The target is an outer membrane lipoprotein-sorting protein from Bacteroidota.

Target sequence: MKIARIAIALLISTTAAFAQPTNKQAKQLLADASAKLKSYSTIYIGFDYSFVNEKAGVTQNEKGTIAIKGDDYHFNFMGIEQIRSGSKLYTILKEDEEVQITEYVEGEDQGLTPSSILNLYQDGYSYKMGLPGKDDGVKIQKVMLKPIASEEIKEIEIGIEKETKKVAYIKQTGTNGTVTTFNITTFEPNKKLPANHFKFVKSDYPGYYIAD

Starting minibinder sequence: EKKFTAKDIERFLAQVRKLIKKVRKAIAEAKDNGNDEAAEELKKLLKELRKMLIKIKFNGPSLDDEEIEKIIKEFEELKEFVEEVIEKIEKFNE

Computed backbone of the complex, before any changes:
């Protein structure tokens, strides 16, 4: 039985059987943003998560962080901590005092990852420049992603600061009218982090059940 | 209208966690009694239960009722398999 992708539905791969027309300017802007992110030795990101289902009267707001160093990352969101260290993925369930150790498999990430943040361009979507806008007084260029074939995603909007190429937010609208938004609140490139920040240090989790 | 409330999800998570703890205890007992076959079966079931727990915790707000119902069905199947293996452990210990 294939395990369903647990990653936040922010970026979903669909079929890529046929290429869809895409705006070259939008594609280049996402490539530029991704290249800028990859140019840093480390990235520390703080974000606000918002989910709204207006029909059901449901709203949820959460905060999270992710630190990225090359392919390694250290992620905290919704009471789950995740460390990628080379080929290993350590999922730390704080409420359960448990650590799950798995092999890292590309495309089976559980939340915001370097792959989902650093690679904003994906197969299975058409891309168009959206309207210019502002976010907290900063000029934003919107990029609109529409899936070629999806029953779940209506569109994804990525807000990119025009002058810096920094991603300001990612907003996903579902076909059922739900809206999921990640707002980047803290962005610290090349931040000096503790030496073991991207390693699982067992002594930091005394009494936890270690599952592999 | 949503069929499953936040409290319903919390109660379900509590059931999943309870089964995880039961399986962890059973793995230790199976290993202690030299029942490596049952221990390995339980480890596979434990992996599935952990994946389910993480899926609900990460995706909870965005899961619709159909997805939740599917997860509940999968949980009840896993629970049945766990109970079968635990029965085998009890008979092995006799």
């Amino acid at each position: 039985m294939k395990i369903a992708r647990i990653a936040i539905a922010l970026l979903i791969s669909t079929t890529a059987a046929f290429a869809q027309p895409t705006n070259k300017q939008a594609k280049q802007l996402l490539a530029d943003a991704s290249a800028k992110l990859k140019s840093y030795s480390t990235i520390y990101i703080g974000f606000d998560y918002s989910f709204v289902n207006e029909k059901a009267g449901v709203t949820q707001n959460e905060k999270g962080t992710i630190a990225i160093k090359g392919d390694d990352y250290h992620f905290n969101f919704m009471g789950i901590e995740q460390i990628r260290s080379g080929s290993k993925l350590y999922t730390i369930l704080k409420e359960d005092e448990e650590v799950q150790i798995t092999e890292y498999v590309e495309g089976e990430d559980q939340g915001l990852t370097p792959s989902s943040i650093l690679n904003l361009y994906q197969d299975g979507y058409s891309y168009k420049m959206g309207l210019p806008g502002k976010d907290d007084g900063v000029k934003i260029q919107k990029v609109m992603l529409k899936p070629i074939a999806s029953e779940e995603i209506k569109e994804i909007e990525i807000g990119i600061e025009k002058e810096t190429k920094k991603v300001a937010y990612i907003k996903q609208t579902g076909t059922n009218g739900t809206v999921t938004t990640f707002n980047i609140t803290t962005f610290e490139p090349n931040k000096k982090l503790p030496a073991n920040h991207f390693k699982f240090v067992k002594s930091d989790y005394p009494g936890y059940y270690i599952a592999d | 209208e949503k069929k499953f409330t936040a409290k319903d999800i919390e109660r379900f998570l509590a059931q999943v966690r309870k089964l995880i703890k039961k399986v962890r205890k059973a793995i230790a007992e199976a290993k202690d009694n030299g029942n490596d076959e049952a221990a390995e079966e339980l480890k596979k079931l434990l992996k599935e239960l952990r994946k389910m727990l993480i899926k609900i915790k990460f995706n909870g707000p965005s899961l619709d009722d159909e997805e939740i119902e599917k997860i509940i069905k999968e949980f009840e199947e896993l629970k049945e398999f766990v109970e079968e293996v635990i029965e085998k452990i009890e008979k092995f210990n006799e």

All structures and binding outcomes here are computed predictions, with no measurements behind them.

The first variant changes two residues of the starting binder, Arg24 to Asn and Phe58 to Gln. Arg24, in helix 1, forms a salt bridge with target Glu98 and rests against Tyr209. Phe58, in helix 2, sits among target Phe75, Phe77, Ile80 and Gln110. The variant comes out behind in the prediction and has no reliable placement on the target, so the starting design remains the baseline. The lost charge, the lost aromatic ring or both could be responsible.

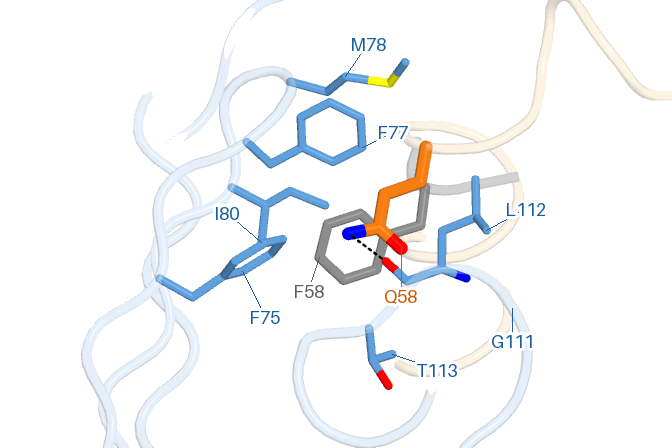
Binder Phe58 to Gln, with the old side chain in gray, the new one in orange and target residues, including Phe75, Phe77 and Ile80, in blue. In every panel, a dashed line is a polar contact in that particular model; only those that persist from model to model count as bonds in the text.

Arg24 to His is next paired with Lys57 to Arg. Binder Lys57, in helix 2, lies against target Ile80 and makes a salt bridge with Glu95, as binder Arg24 does with Glu98. The prediction puts this pair behind the baseline, and its bound arrangement is uncertain. Histidine is short and mostly uncharged, making it the likelier cause, but the two effects are not separated.

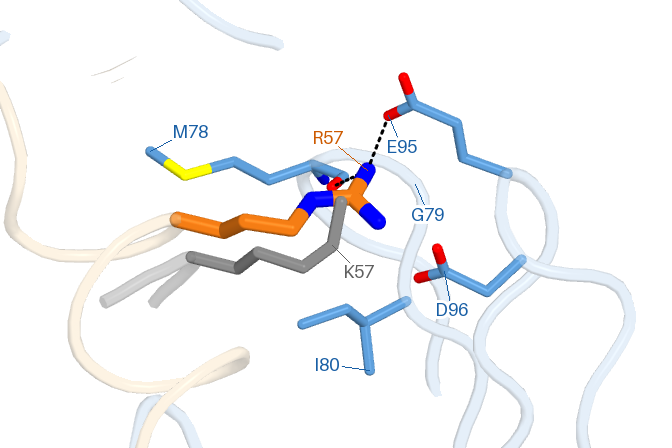
Binder Lys57 to Arg, near target Met78, Ile80, Glu95 and Asp96.

Arg24 to Met changes only the binder residue that meets target Glu98 and Tyr209. It comes out behind in the prediction, with no well-defined complex. Methionine is long and flexible but cannot form a salt bridge, which suggests that a nonpolar chain is not enough here.

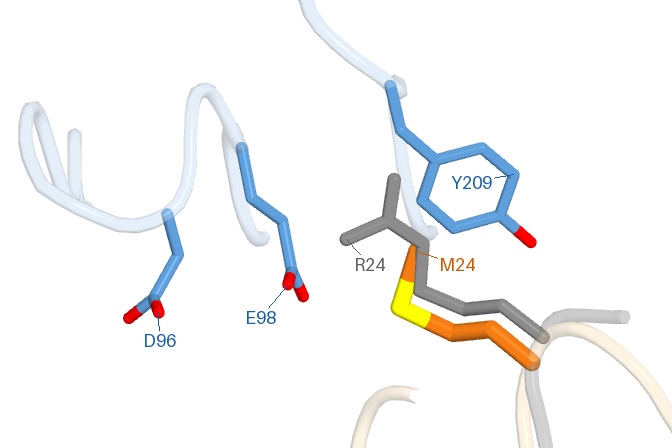
Binder Arg24 to Met, beside target Asp96, Glu98 and Tyr209.

In binder helix 2, Lys51 to Leu replaces a residue that only grazes target Ile3. The variant comes out about level in the prediction and is not kept. Leucine brushes target Gln100, while binder Phe58 gains contact with target Met78, and both it and binder Ile54 lose target Gln110. Position 51 appears to be peripheral.

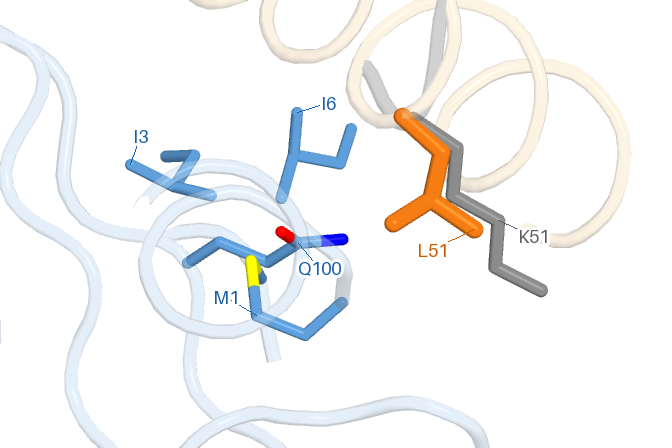
Binder Lys51 to Leu, with target Met1, Ile3, Ile6 and Gln100.

Ile54 to Asp alters a helix 2 residue that nestles against target Ile80, Leu93 and Gln110. This variant falls behind in the prediction and cannot be placed with confidence. Burying a carboxylate against a largely nonpolar patch probably strips it of water without supplying a charged partner.

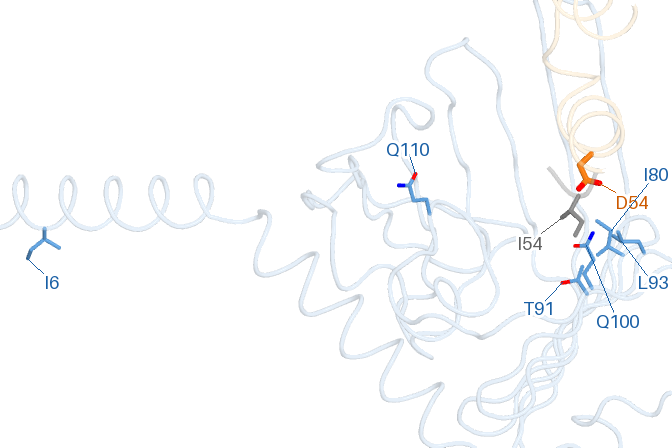
Binder Ile54 to Asp, among target Ile80, Thr91, Leu93 and Gln110.

Lys51 to Gln returns to the binder lysine that lightly touches target Ile3. The predicted result is roughly a tie, and the baseline stands. Glutamine finds no lasting partner, and binder Phe58 loses contact with target Gln110. Charged, nonpolar and neutral polar residues all fare alike at position 51, so it probably contributes little.

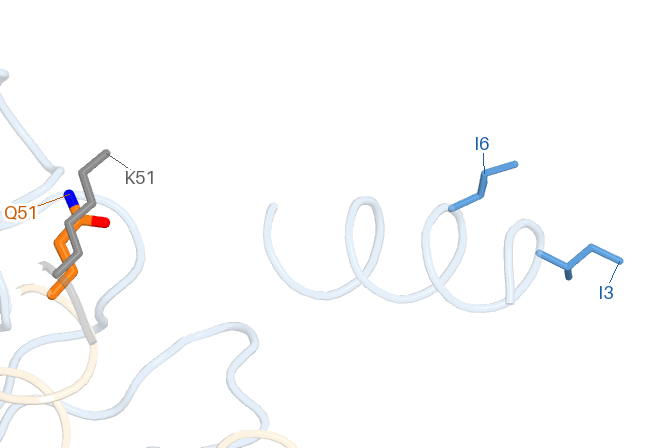
Binder Lys51 to Gln, with target Ile3 and Ile6.

Two helix 2 substitutions come together in Arg50 to Lys and Lys55 to Tyr. Binder Arg50 lies along target Glu98, Gln100 and Ala211 and forms a salt bridge with Glu98, whereas Lys55 has no consistent contact. The pair comes out behind in the prediction. The modelled complex is too uncertain to show new contacts, and neither substitution can be singled out.

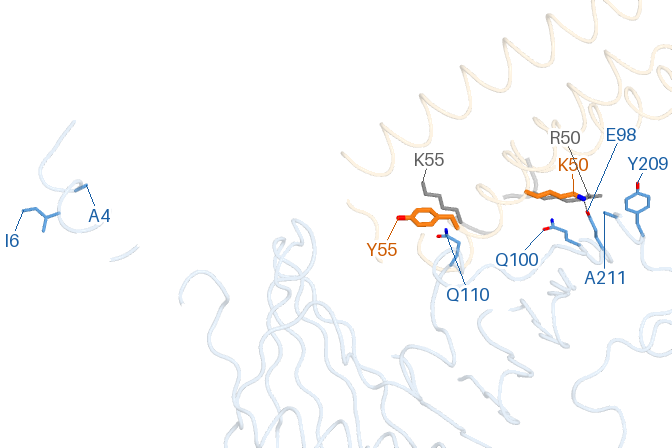
Binder Arg50 to Lys and Lys55 to Tyr, with target residues including Glu98, Gln100, Gln110 and Ala211.

Lys47 to Leu, also in helix 2, replaces a side chain that just reaches target Gln100. It comes out far ahead in the prediction and becomes the baseline. Leucine now packs against Gln100. Binder Arg50 gains a hydrogen bond to that glutamine and a contact with target Leu93, and binder Lys55 meets target Ile3. Leucine favors helices and can cover the methylene groups of glutamine, so it may seat this stretch of helix more closely.

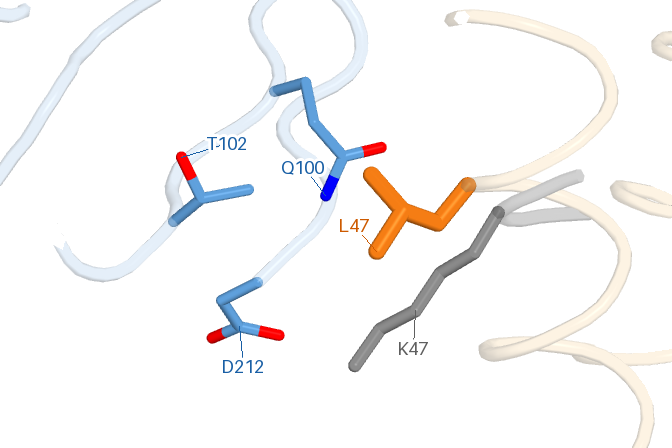
Binder Lys47 to Leu, near target Gln100, Thr102 and Asp212.

With Leu47 in place, Ala28 to Tyr enlarges a helix 1 residue that has no regular contact with the target. The variant lands behind the baseline in the prediction. Tyrosine makes no steady contact either, so the contacts do not explain the result.

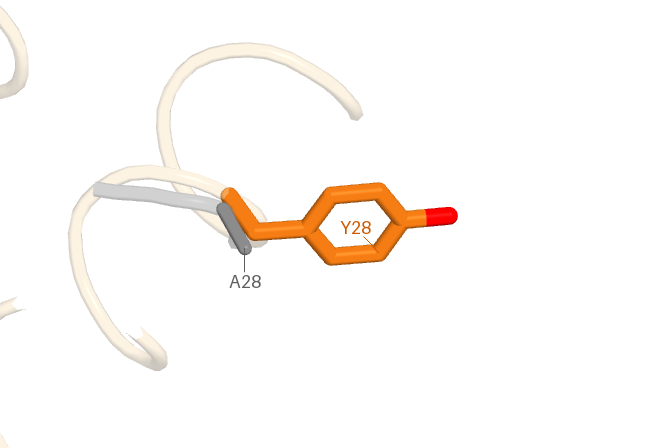
Binder Ala28 to Tyr, with no target residue close enough to be drawn.

Another variant combines Ile54 to Val with Pro61 to Val, both in helix 2. In the baseline, Ile54 touches target Ile3, Ile80 and Leu93, and Pro61 touches target Phe51, Val58 and Gln60. The prediction places the variant ahead, and both substitutions carry forward. Val54 retains only Ile80, Val61 keeps the partners of the proline, and binder Lys55 loses target Ile3. Added contacts therefore cannot account for the gain. Replacing proline restores a backbone NH and may steady the helix, although neither substitution is tested alone.

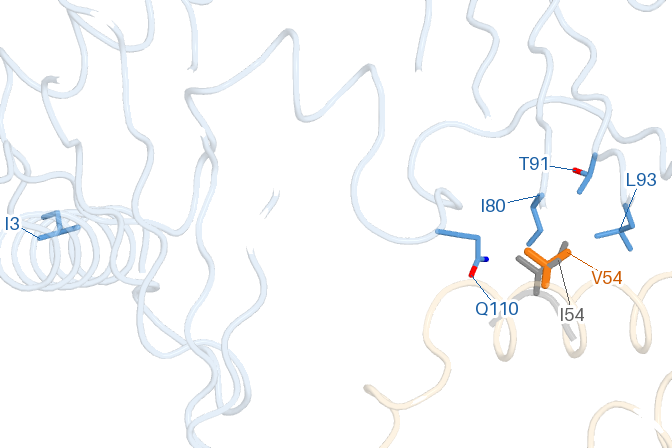
Binder Ile54 to Val, with target residues including Ile3, Ile80 and Leu93.

Lys2 to Asn is tried with Val61 to Trp. Binder Lys2, in a loop, skims target Ala56 and Val58, while Val61 rests on target Phe51, Val58 and Gln60. This variant comes out behind in the prediction. Both new residues keep the same neighbors, and binder Lys57 gains a hydrogen bond to the backbone of target Met78. Tryptophan may be too bulky, but the contacts give no clear cause and Asn2 could contribute.

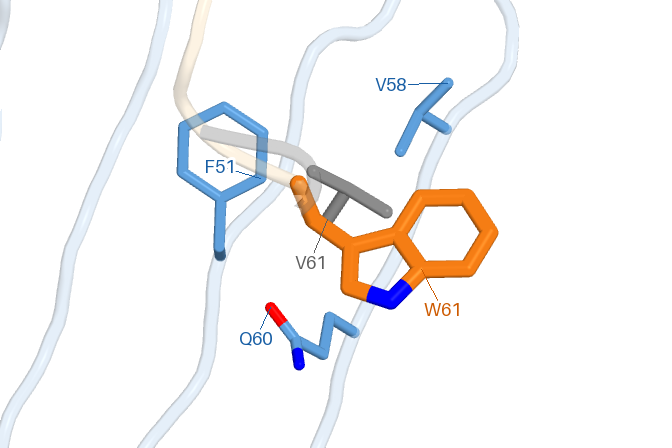
Binder Val61 to Trp, against target Phe51, Val58 and Gln60.

Arg24 to Lys exchanges one positive residue for another where the binder packs against target Glu98 and Tyr209 and forms a salt bridge with Glu98. The variant comes out far behind in the prediction. Lysine keeps the salt bridge and the tyrosine contact but no longer packs against Glu98, and binder Leu46 gains contact with Tyr209. Charge alone seems insufficient. The flat guanidinium group of arginine, with its several hydrogen bond donors, probably fits this site better.

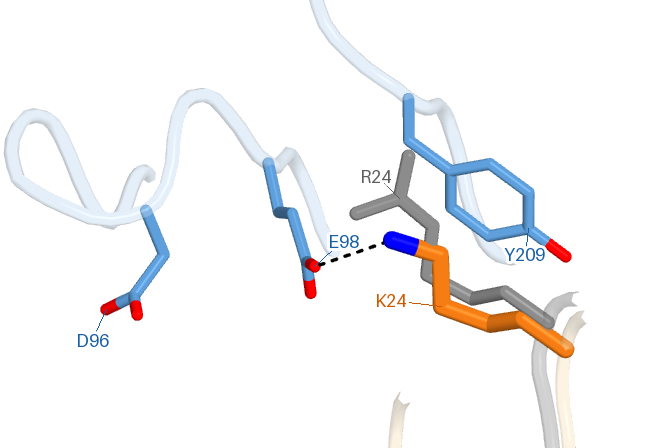
Binder Arg24 to Lys, beside target Asp96, Glu98 and Tyr209.

Leu53 to Val and Ser62 to Val both lie in binder helix 2. Leu53 makes glancing contact with target Leu93 and Asp96, and Ser62 sits against target Phe51. In the prediction, the pair falls far behind. Val53 grazes only Asp96, and Val62 still meets Phe51. Binder Lys57 gains a hydrogen bond to the target Met78 backbone, while binder Glu67 comes close to target Glu152. Repulsion between these glutamates, or the cost of two more β-branched residues in a helix, could explain the drop.

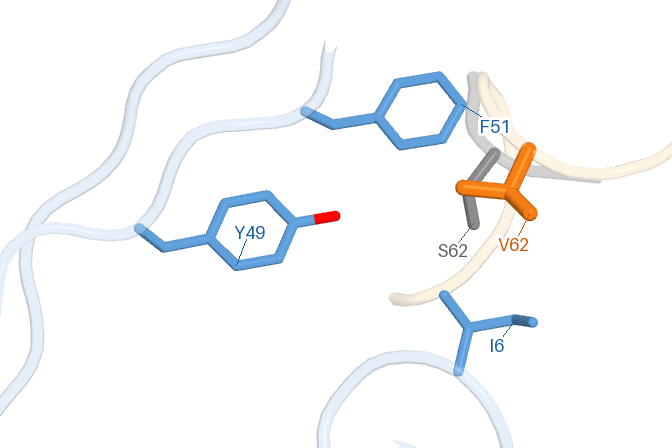
Binder Ser62 to Val, near target Ile6, Tyr49 and Phe51.

Arg24 to Ala puts a methyl group in place of the binder side chain that engages target Glu98 and Tyr209. It comes out far behind in the prediction, with no dependable binding geometry. Alanine presumably reaches neither partner. Together with the methionine and lysine variants, this suggests that both the charge and the shape of arginine matter.

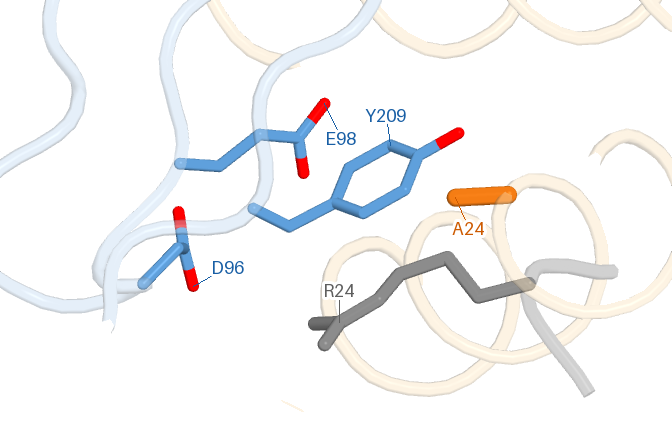
Binder Arg24 to Ala, beside target Asp96, Glu98 and Tyr209.

Leu46 to Asn and Arg50 to Val change neighboring turns of helix 2. Leu46 is in marginal contact with target Tyr209 and Ala211. Arg50 lies against target Glu98 and Gln100, making a salt bridge with the former and a hydrogen bond with the latter. The variant comes out ahead in the prediction and becomes the baseline.

Asn46 now hydrogen bonds to target Glu98, and Val50 packs against target Leu93 and Gln100. Elsewhere on the binder, Arg17 adds packing on target Glu95, Arg24 hydrogen bonds to the backbone of target Asp96, and Leu47 reaches target Thr102. The new residues may divide the polar and nonpolar roles of the old arginine, so the credit belongs to the pair.

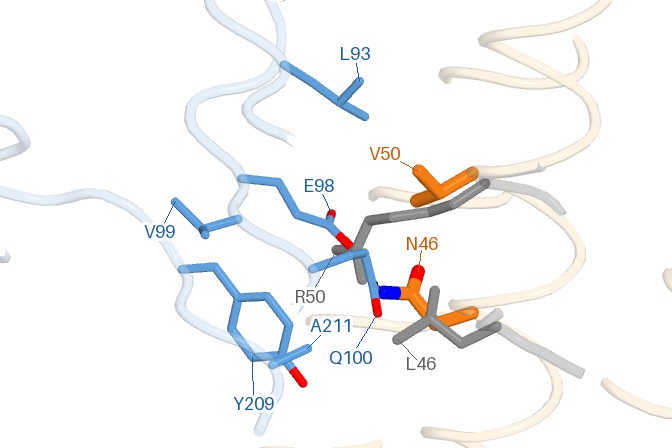
Binder Arg50 to Val and Leu46 to Asn, with target residues including Leu93, Glu98, Gln100 and Tyr209.

Phe58 to Arg is combined with Asn59 to Gln in helix 2. Binder Phe58 contacts target Phe75, Phe77, Ile80 and Gln110, and Asn59 only brushes Gln110. The prediction has the variant about even with the baseline, which is retained. Arg58 lies against target Phe75, Phe77, Met78 and Ile80, and hydrogen bonds to Gln82 and the backbones of Phe77 and Ile80. Gln59 still only brushes Gln110. Binder Lys57 trades a hydrogen bond to the target Met78 backbone for contact with Gly79, and binder Glu67 approaches the like charge of target Glu152. The new bonds may merely offset these changes and the cost of partly burying a charge.

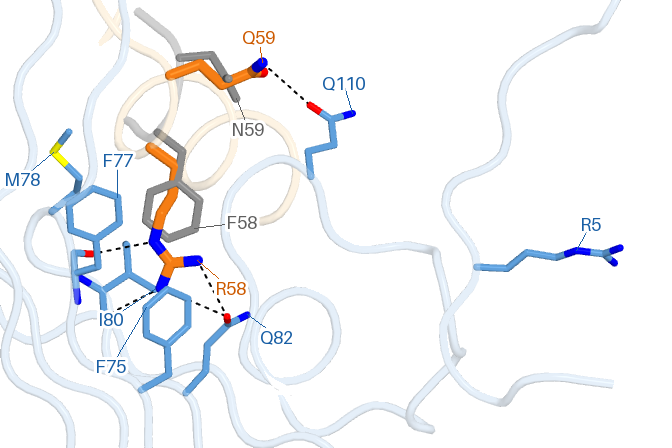
Binder Phe58 to Arg and Asn59 to Gln, with target residues including Phe75, Phe77, Ile80, Gln82 and Gln110.

Leu63 to Ile, in a binder loop, and Glu67 to Asp, in helix 3, alter residues with no persistent target contact. The variant comes out about level in the prediction and is not adopted. Neither new residue engages the target, which probably explains the tie. Binder Phe58 gains contact with target Gln82 and the backbone of binder Val61 hydrogen bonds to target Gln60, without evident benefit.

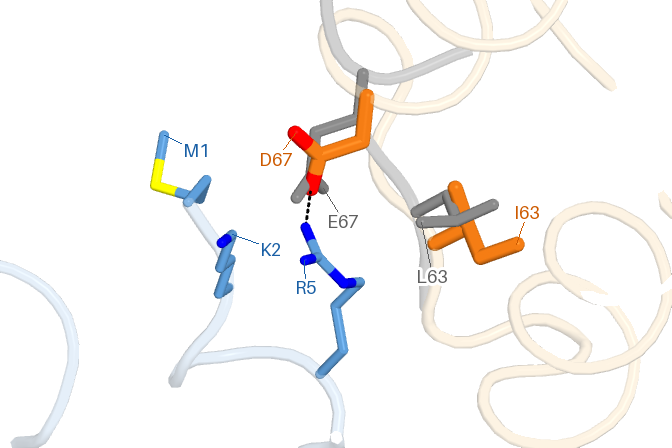
Binder Glu67 to Asp and Leu63 to Ile, with target Met1, Lys2 and Arg5.

The best design overall carries Leu46 to Asn, Lys47 to Leu, Arg50 to Val, Ile54 to Val and Pro61 to Val. It comes out far ahead of the starting binder in the prediction, with a confidently modelled interface.

Final minibinder sequence: EKKFTAKDIERFLAQVRKLIKKVRKAIAEAKDNGNDEAAEELKKLNLELVKMLVKIKFNGVSLDDEEIEKIIKEFEELKEFVEEVIEKIEKFNE

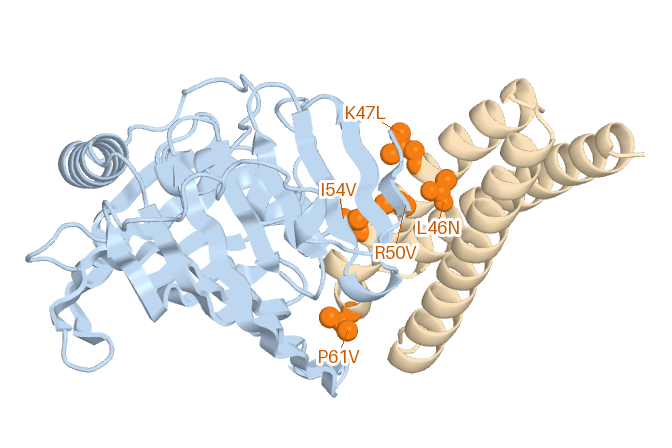
The final complex, with the target in pale blue, the binder in pale orange and the side chains that differ from the start as orange spheres.

Against this target, the predictions favor a mostly nonpolar face on binder helix 2, flanked by positive residues that meet the target's acidic Glu95, Asp96 and Glu98. The clearest preference is for arginine at binder position 24, reaching target Glu98, Tyr209 and the Asp96 backbone. Binder Arg17 pairs with Glu95 and Asp96, and binder Lys57 with Glu95, though neither is tested alone.

Along helix 2, the favored residues are leucine at 47 against target Gln100 and Thr102, and asparagine at 46 together with valine at 50, serving target Glu98, Leu93 and Gln100. Binder Leu53 also covers Leu93. Position 54 suits an aliphatic residue against target Ile80. Position 58 suits a large, flat group against target Phe75 and Phe77: phenylalanine, or arginine when accompanied by Gln59. Binder Val61 and Ser62 complete the face at target Phe51.

The predictions argue against replacing binder Arg24, even with lysine, and against aspartate at 54 or tyrosine at 28. Glutamine at 58, tryptophan at 61 and valines at 53 and 62 also call for caution, although that evidence comes only from paired substitutions. The changes tried at binder positions 51, 63 and 67 make little predicted difference.